# Nanobody design against a mycobacterial anti-sigma regulatory factor

Target, an anti-sigma regulatory factor from Mycobacteriaceae (possibly a single domain): MRLHPTVFAPRISRRLVHELGDPADLPQRVVDDAAFVVGELVAESIRRRHHDVEVDIELMAGQIAVRVFDAQARTPLFDDRTDTRPARCSTAVRHLAASWGCDRFQHGWEVWAVLRSPPSRSTRTAIGGGH

Starting nanobody: QVQLQESGGGLVQAGGSLRLSCAKSGRTYTTARMGWFRQAPGKEREFVAAIHLVFGSTNYADSVKGRFTILRDKGMNTAYLQMNSLEPEDTAVYYCAARVVIPSEGRSYTFWGQGTQVTVSS

Predicted structure:
Amino acid sequence: MRLHPTVFAPRISRRLVHELGDPADLPQRVVDDAAFVVGELVAESIRRRHHDVEVDIELMAGQIAVRVFDAQARTPLFDDRTDTRPARCSTAVRHLAASWGCDRFQHGWEVWAVLRSPPSRSTRTAIGGGH
Amino acid sequence: QVQLQESGGGLVQAGGSLRLSCAKSGRTYTTARMGWFRQAPGKEREFVAAIHLVFGSTNYADSVKGRFTILRDKGMNTAYLQMNSLEPEDTAVYYCAARVVIPSEGRSYTFWGQGTQVTVSS
Repeated sequence: MRLHPTVFAPRISRRLVHELGDPADLPQRVVDDAAFVVGELVAESIRRRHHDVEVDIELMAGQIAVRVFDAQARTPLFDDRTDTRPARCSTAVRHLAASWGCDRFQHGWEVWAVLRSPPSRSTRTAIGGGH
Repeated sequence: QVQLQESGGGLVQAGGSLRLSCAKSGRTYTTARMGWFRQAPGKEREFVAAIHLVFGSTNYADSVKGRFTILRDKGMNTAYLQMNSLEPEDTAVYYCAARVVIPSEGRSYTFWGQGTQVTVSS
């Protein structure tokens, strides 16, 4: 879904997560966390850049993935290093997401996160972009 | 370390098909994207195709759209490039790439394979 860079964009993105996630067979906590995270990602993106953003939401068994990216992005480049240090994603996003990533392309950027139920005690890991 | 191993390159007649594989091994960091680039002699390396391992979305260079298909393995460690209707202009060294997030550094890095030769004869 494409969003204009207005003060309403974060609320619109949260509503979209609820519209898709609330009727799905997903824990309400996962839906609520995904809505909060997408709202934070959109708000930060709009604050930094005053142009349209694209929001993707993927429903999977037991989890929701959210992505916010430049609506003008065309092709990903792999040879540029991006500044993905923690200050670019809120502490809450990094805390809530099972995995996450922030990337910058030659003609665009992307931030994404996966929200799911907390793992069992046997699944803790040092996976990049998450937990 | 993260390592990428390409396979499936070789010599093929024009109009033929090849399937490239790229397997990621080593550290189990989250991989956002895998993709393919190519470089012909005397030319700059160019983007061919990429896939997002979480969202499954794909991007293609205009020159290969409709002929090439990028696929992912469910294990999120392998990408494939199915190349159909090959033309002599597709002759190049094909490089696999993976965009990996390293959380201790708060950064993403691109890891590259060593390349595999694809030669399309007329």

The site combined a target loop, including P76 and F78, with strands carrying R67, D103, E110 and W112. Structures and outcomes here are all predictions, with no measured affinities behind them.

Numbering is sequential along each chain, without antibody conventions, and residues are the binder's unless assigned to the target. Each round modified the template, the best design so far.

## Round 1: T110→Y

T110, in CDR3, lay against target F78 and hydrogen-bonded to its backbone. With T110→Y, predicted binding was diminished. No reliable complex emerged, perhaps because the ring was too bulky beside the target loop.

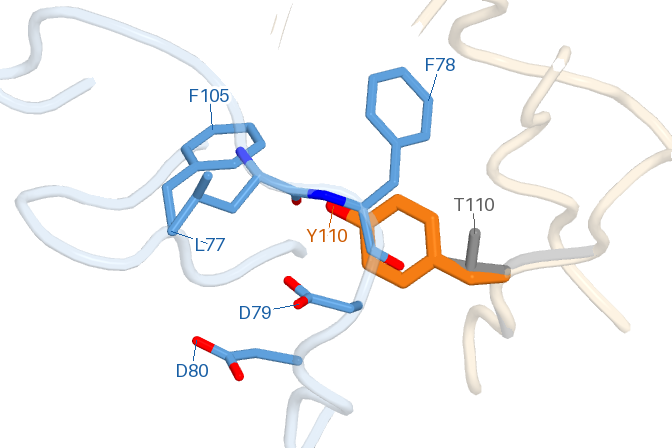
T110→Y overlaid on the template's pose near target L77–D80, with the old side chain gray, the new one orange and target residues blue. Only one of the repeated predictions is pictured each time, with dashes for its possible hydrogen bonds; the text goes by what most predictions agree on, which may be fewer bonds.

## Round 2: A98→V/T110→L

In CDR3, A98 only brushed target F78, which T110 contacted directly. The variant's predicted affinity decreased, and its placement was uncertain. Crowding was plausible, since both side chains grew, but neither substitution was isolated.

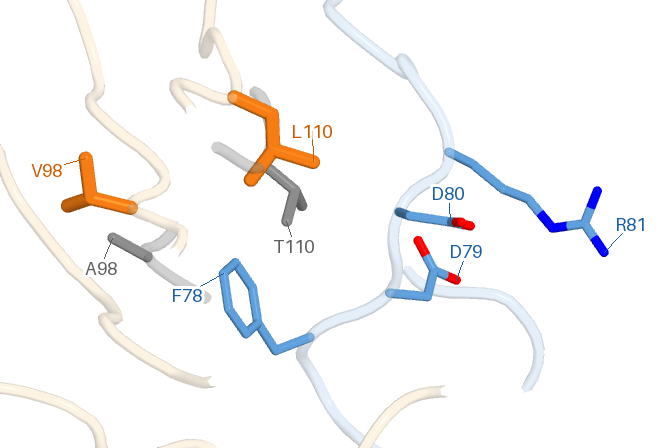
A98→V/T110→L near target F78–R81.

## Round 3: L53→G/V101→A

L53 (CDR2) had no consistent target contact, and V101 (CDR3) grazed target W100 and G101. The pair was computed to be strongly unfavorable, leaving no dependable binding geometry. Such marginal contacts did not explain the drop.

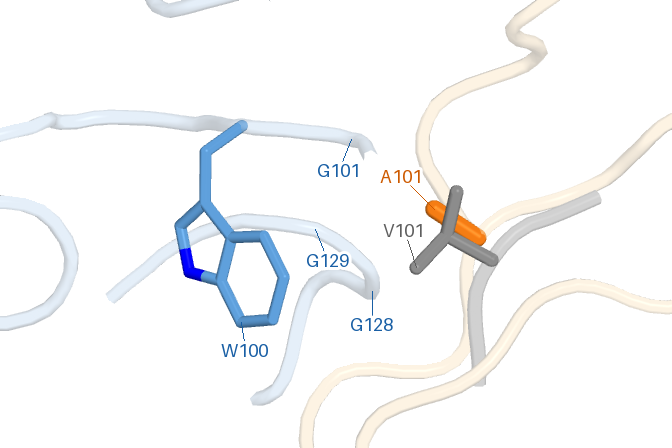
V101→A overlaid on the template's pose near target W100 and G101.

## Round 4: F55→W/G106→L

F55 (CDR2) rested on target E58, A65, V66, R67 and W112, while G106 (CDR3) skimmed target R85 and P86. The modelled variant engaged the target about as strongly as the template, which was retained.

W55 exchanged target W112 for D56, and L106 met target R94. R99 gained a hydrogen bond to the target D79 backbone, while H52 lost one to target E110. Gains and losses may have cancelled.

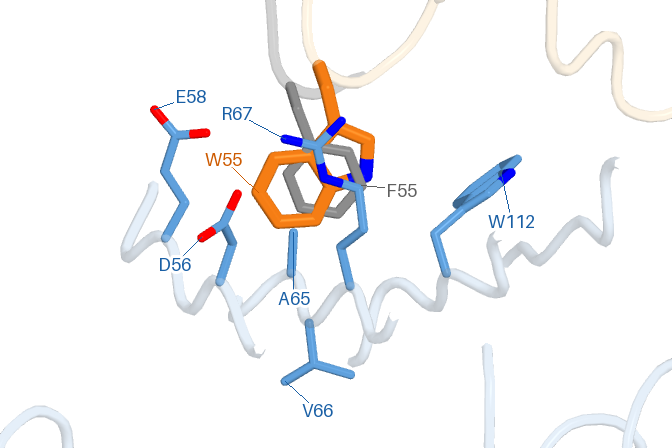
F55→W among target D56, E58, A65, V66, R67 and W112.

## Round 5: N59→I/T110→V

N59 (CDR2) touched target P76 and hydrogen-bonded to the target R74 backbone, as T110 did to that of target F78. Given both substitutions, expected binding was essentially unaltered, and the template stayed.

Both bonds disappeared, but I59 contacted target P76 and F105, and V110 target F78 and D79. R99 traded packing on target F78 for a hydrogen bond to the target L77 backbone. Valine, shaped like threonine, probably fitted where larger residues had not.

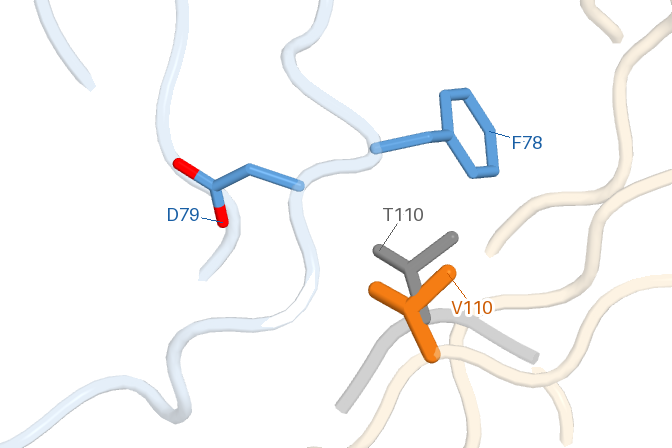
T110→V beside target F78 and D79.

## Round 6: A32→Y/R99→S

A32 (CDR1) sat against target W112. R99 (CDR3) lay on target F78 and formed a salt bridge with target D103. Once both were replaced, the predicted interaction was severely undermined and no credible pose remained. Serine could not preserve the salt bridge, although tyrosine's bulk may also have mattered.

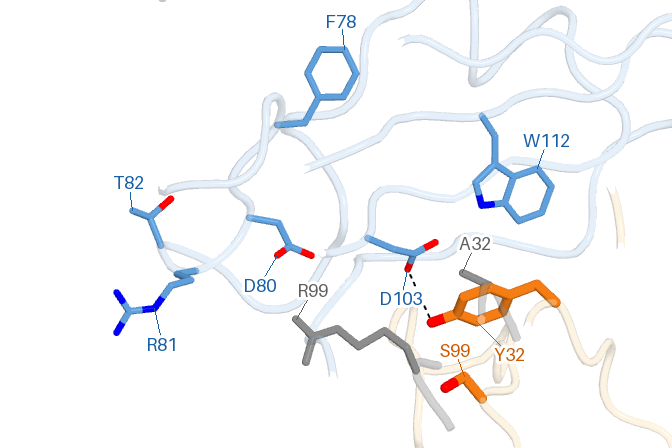
A32→Y/R99→S near target F78, D103 and W112.

## Round 7: F55→Y

F55 covered the target strands around A65, V66 and R67. With F55→Y, predicted binding was greatly diminished, and the complex became uncertain. Since tryptophan had been accommodated in round 4, size alone seemed an unlikely cause. The hydroxyl may have been buried without a partner.

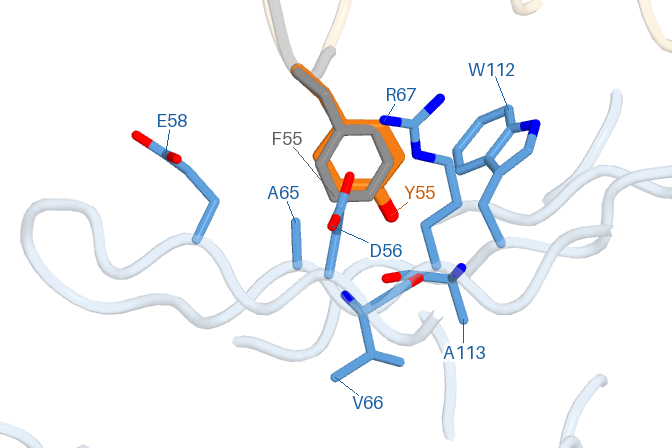
F55→Y overlaid on the template's pose near target E58, A65, V66, R67 and W112.

## Round 8: T30→S/V101→G

T30 (CDR1) leaned on target W112, and V101 lightly touched target W100 and G101. Computed affinity fell sharply, with no trustworthy pose. Trimming both side chains may have cost nonpolar contact or loosened CDR3.

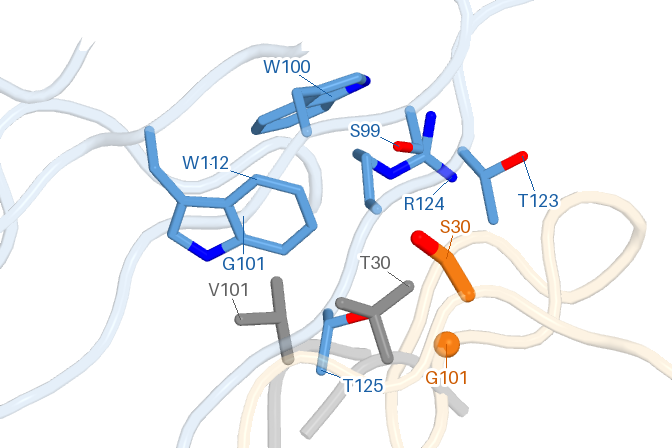
T30→S/V101→G near target S99–G101 and W112.

## Round 9: G35→L/N59→I

G35 (CDR1) just reached target F78, and N59 contacted target R74 and P76. The pair had little predicted effect and was not adopted.

L35 made no consistent contact, while I59 kept target P76. A97 and R99 slipped off target F78, and H52 lost its bond to target E110. As in round 5, N59's hydrogen bond seemed dispensable.

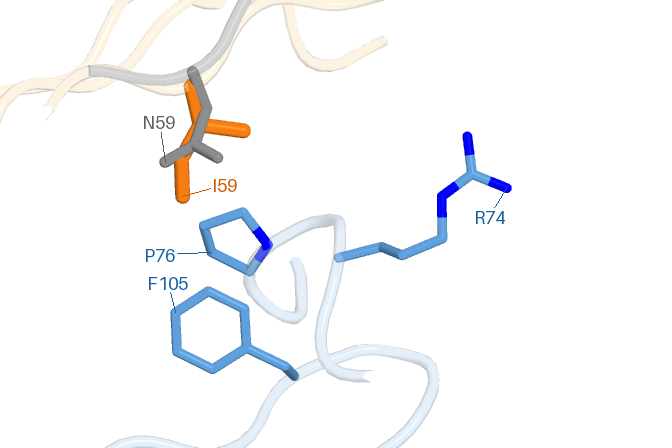
N59→I near target R74, P76 and F105.

## Round 10: H52→K/V101→L

H52 (CDR2) hydrogen-bonded to target E110 and rested on target W112, while V101 was peripheral. The modelled variant engaged the target less strongly than the template and could not be placed reliably. Losing that bond had been tolerated before, so the missing ring or the larger L101 was a likelier cause.

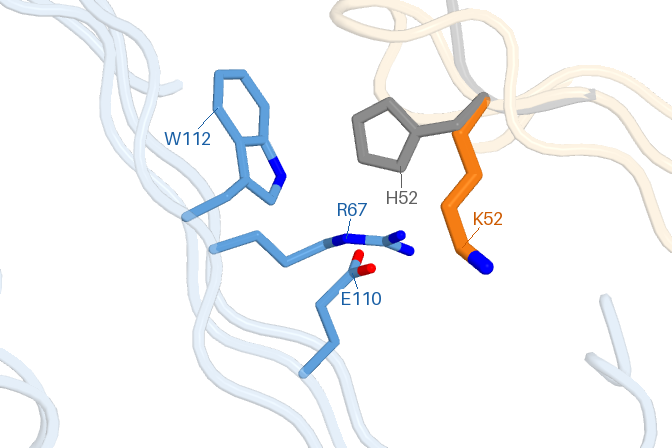
H52→K overlaid on the template's pose near target R67, E110 and W112.

## Round 11: A32→P/R33→N

A32 touched target W112. R33 (CDR1), although near the like-charged target R67, spanned target P76, F78 and F105 and formed a salt bridge with target E110. Given this pair, expected binding was diminished, without a well-defined complex. Asparagine lacked arginine's reach and charge, and proline may have distorted CDR1.

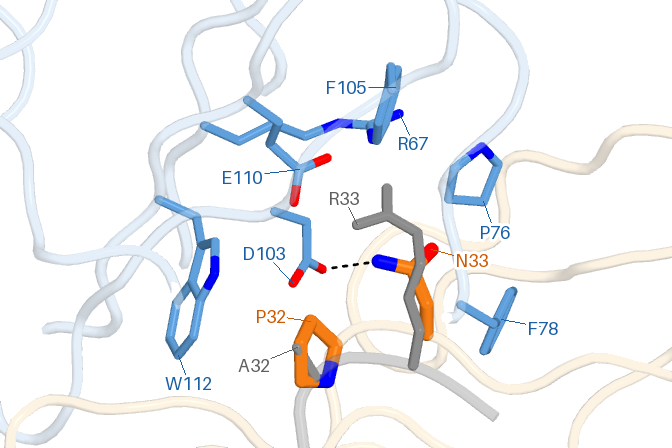
A32→P/R33→N near target P76, F78, F105, E110 and W112.

## Round 12: T30→Y

T30's only partner was target W112. Once T30→Y was made, the predicted interaction was strengthened, and the variant became the template.

Y30 covered target S99, W100 and W112 and hydrogen-bonded to the target A98 backbone. Its ring probably reached surface that threonine could not, outweighing the loss of H52's bond to target E110 and N59's contact with target P76.

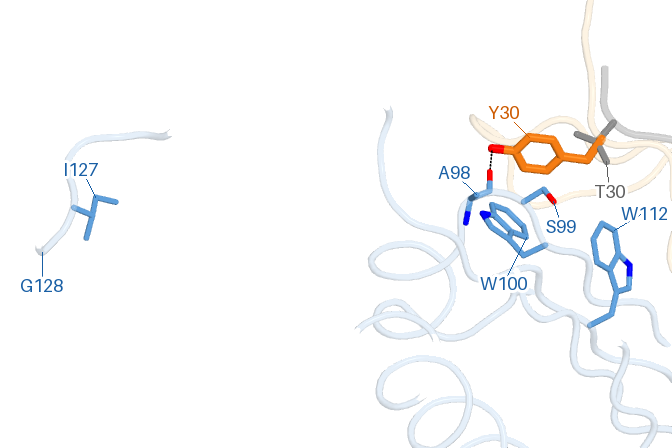
T30→Y beside target A98–W100 and W112.

## Round 13: A32→M/Y109→K

A32 contacted target W112, whereas Y109 (CDR3) had no regular partner. With both substitutions, predicted binding was enhanced, and both were carried forward.

M32 extended across target G101, D103 and W112, and K109 grazed target D80. R33 left target L77 but gained target P76, F105 and a salt bridge to D103. Y30 lost target A98 and W100. Broader packing or added positive charge near the target's aspartates could have helped.

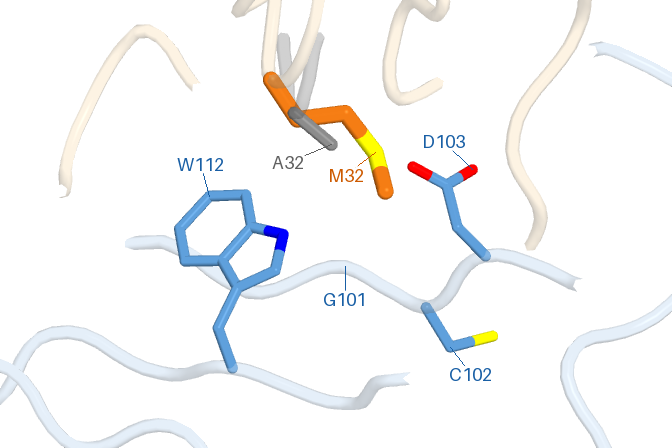
A32→M beside target G101–D103 and W112.

## Round 14: M32→A/V101→P

M32 lay across target G101, D103 and W112, and V101 now also touched target W112. The variant's predicted affinity increased, making it the template.

A32 kept only target W112, P101 brushed target W100, and S57 lost its hydrogen bond to target R67. These reduced contacts did not explain the gain. Proline may have stiffened CDR3, and methionine was evidently not required.

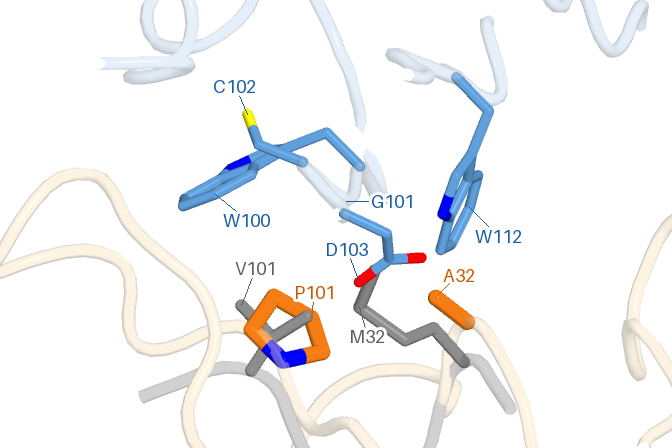
M32→A/V101→P near target W100–D103 and W112.

## Round 15: G106→D/S108→H

In CDR3, G106 skimmed target W100, and S108 skimmed target D80, G101 and C102. The pair was computed to be unfavorable and was discarded.

D106 nevertheless touched target W100 and formed a salt bridge with target R94, while H108 met target G101. The added contacts did not account for the decline, which might have reflected loop strain.

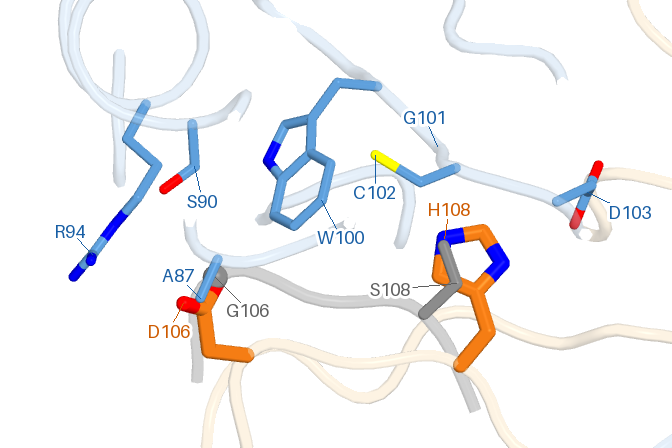
G106→D/S108→H near target R94, W100 and G101.

## Round 16: P101→G/G106→D

P101 and G106 each lightly touched target W100. The modelled variant engaged the target about as strongly as the template, which was kept.

G101 still brushed target W100, D106 paired with target R94, and S57 regained its bond to target R67. These bonds may have offset greater flexibility, or proline may have mattered little. Tolerance of D106 cast suspicion on H108 in round 15, without isolating it.

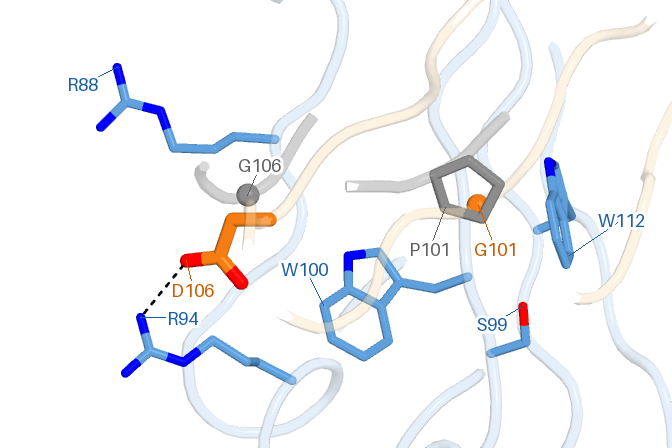
P101→G/G106→D near target R94 and W100.

## The best design

The round 14 design carried T30→Y/V101→P/Y109→K: QVQLQESGGGLVQAGGSLRLSCAKSGRTYYTARMGWFRQAPGKEREFVAAIHLVFGSTNYADSVKGRFTILRDKGMNTAYLQMNSLEPEDTAVYYCAARVPIPSEGRSKTFWGQGTQVTVSS

Its predicted binding was far better than the starting nanobody's, with moderate confidence in the interface.

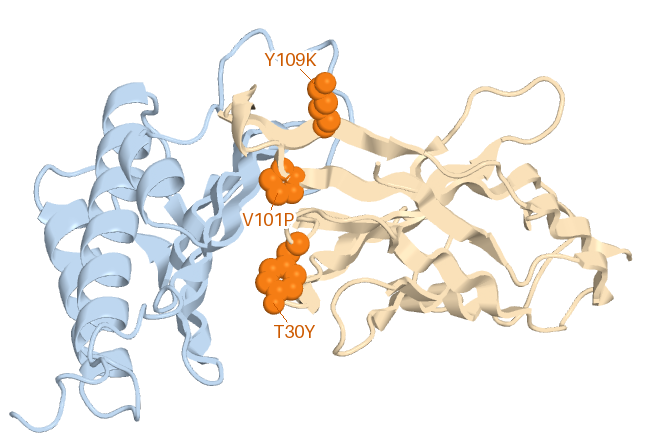
The final complex, with the target pale blue, the binder pale orange and side chains differing from the start as orange spheres.

## What the target wants

The predictions favored enclosing target F78 with F37, A50, A97, T110 and the long side chains of R33 and R99. Those arginines also supplied positive charge, R33 to target D103 and E110, and R99 to target D80 and D103. F47 and N59 covered target P76, with isoleucine tolerated at 59.

On the strands, the models favored a hydroxyl-free aromatic at 55, with A32 and H52 against target W112. Tyrosine at 30, finally resting on target S99, was the only gain isolated to one substitution; P101 and K109 arrived in pairs. Position 110 suited a small, branched side chain, with threonine hydrogen-bonding to target D80 and the F78 backbone.

The predictions argued most directly against tyrosine at 55 or 110. Paired substitutions also counselled against shortening either arginine or replacing H52 with lysine, and extra CDR3 contacts with target R94 brought no predicted net gain.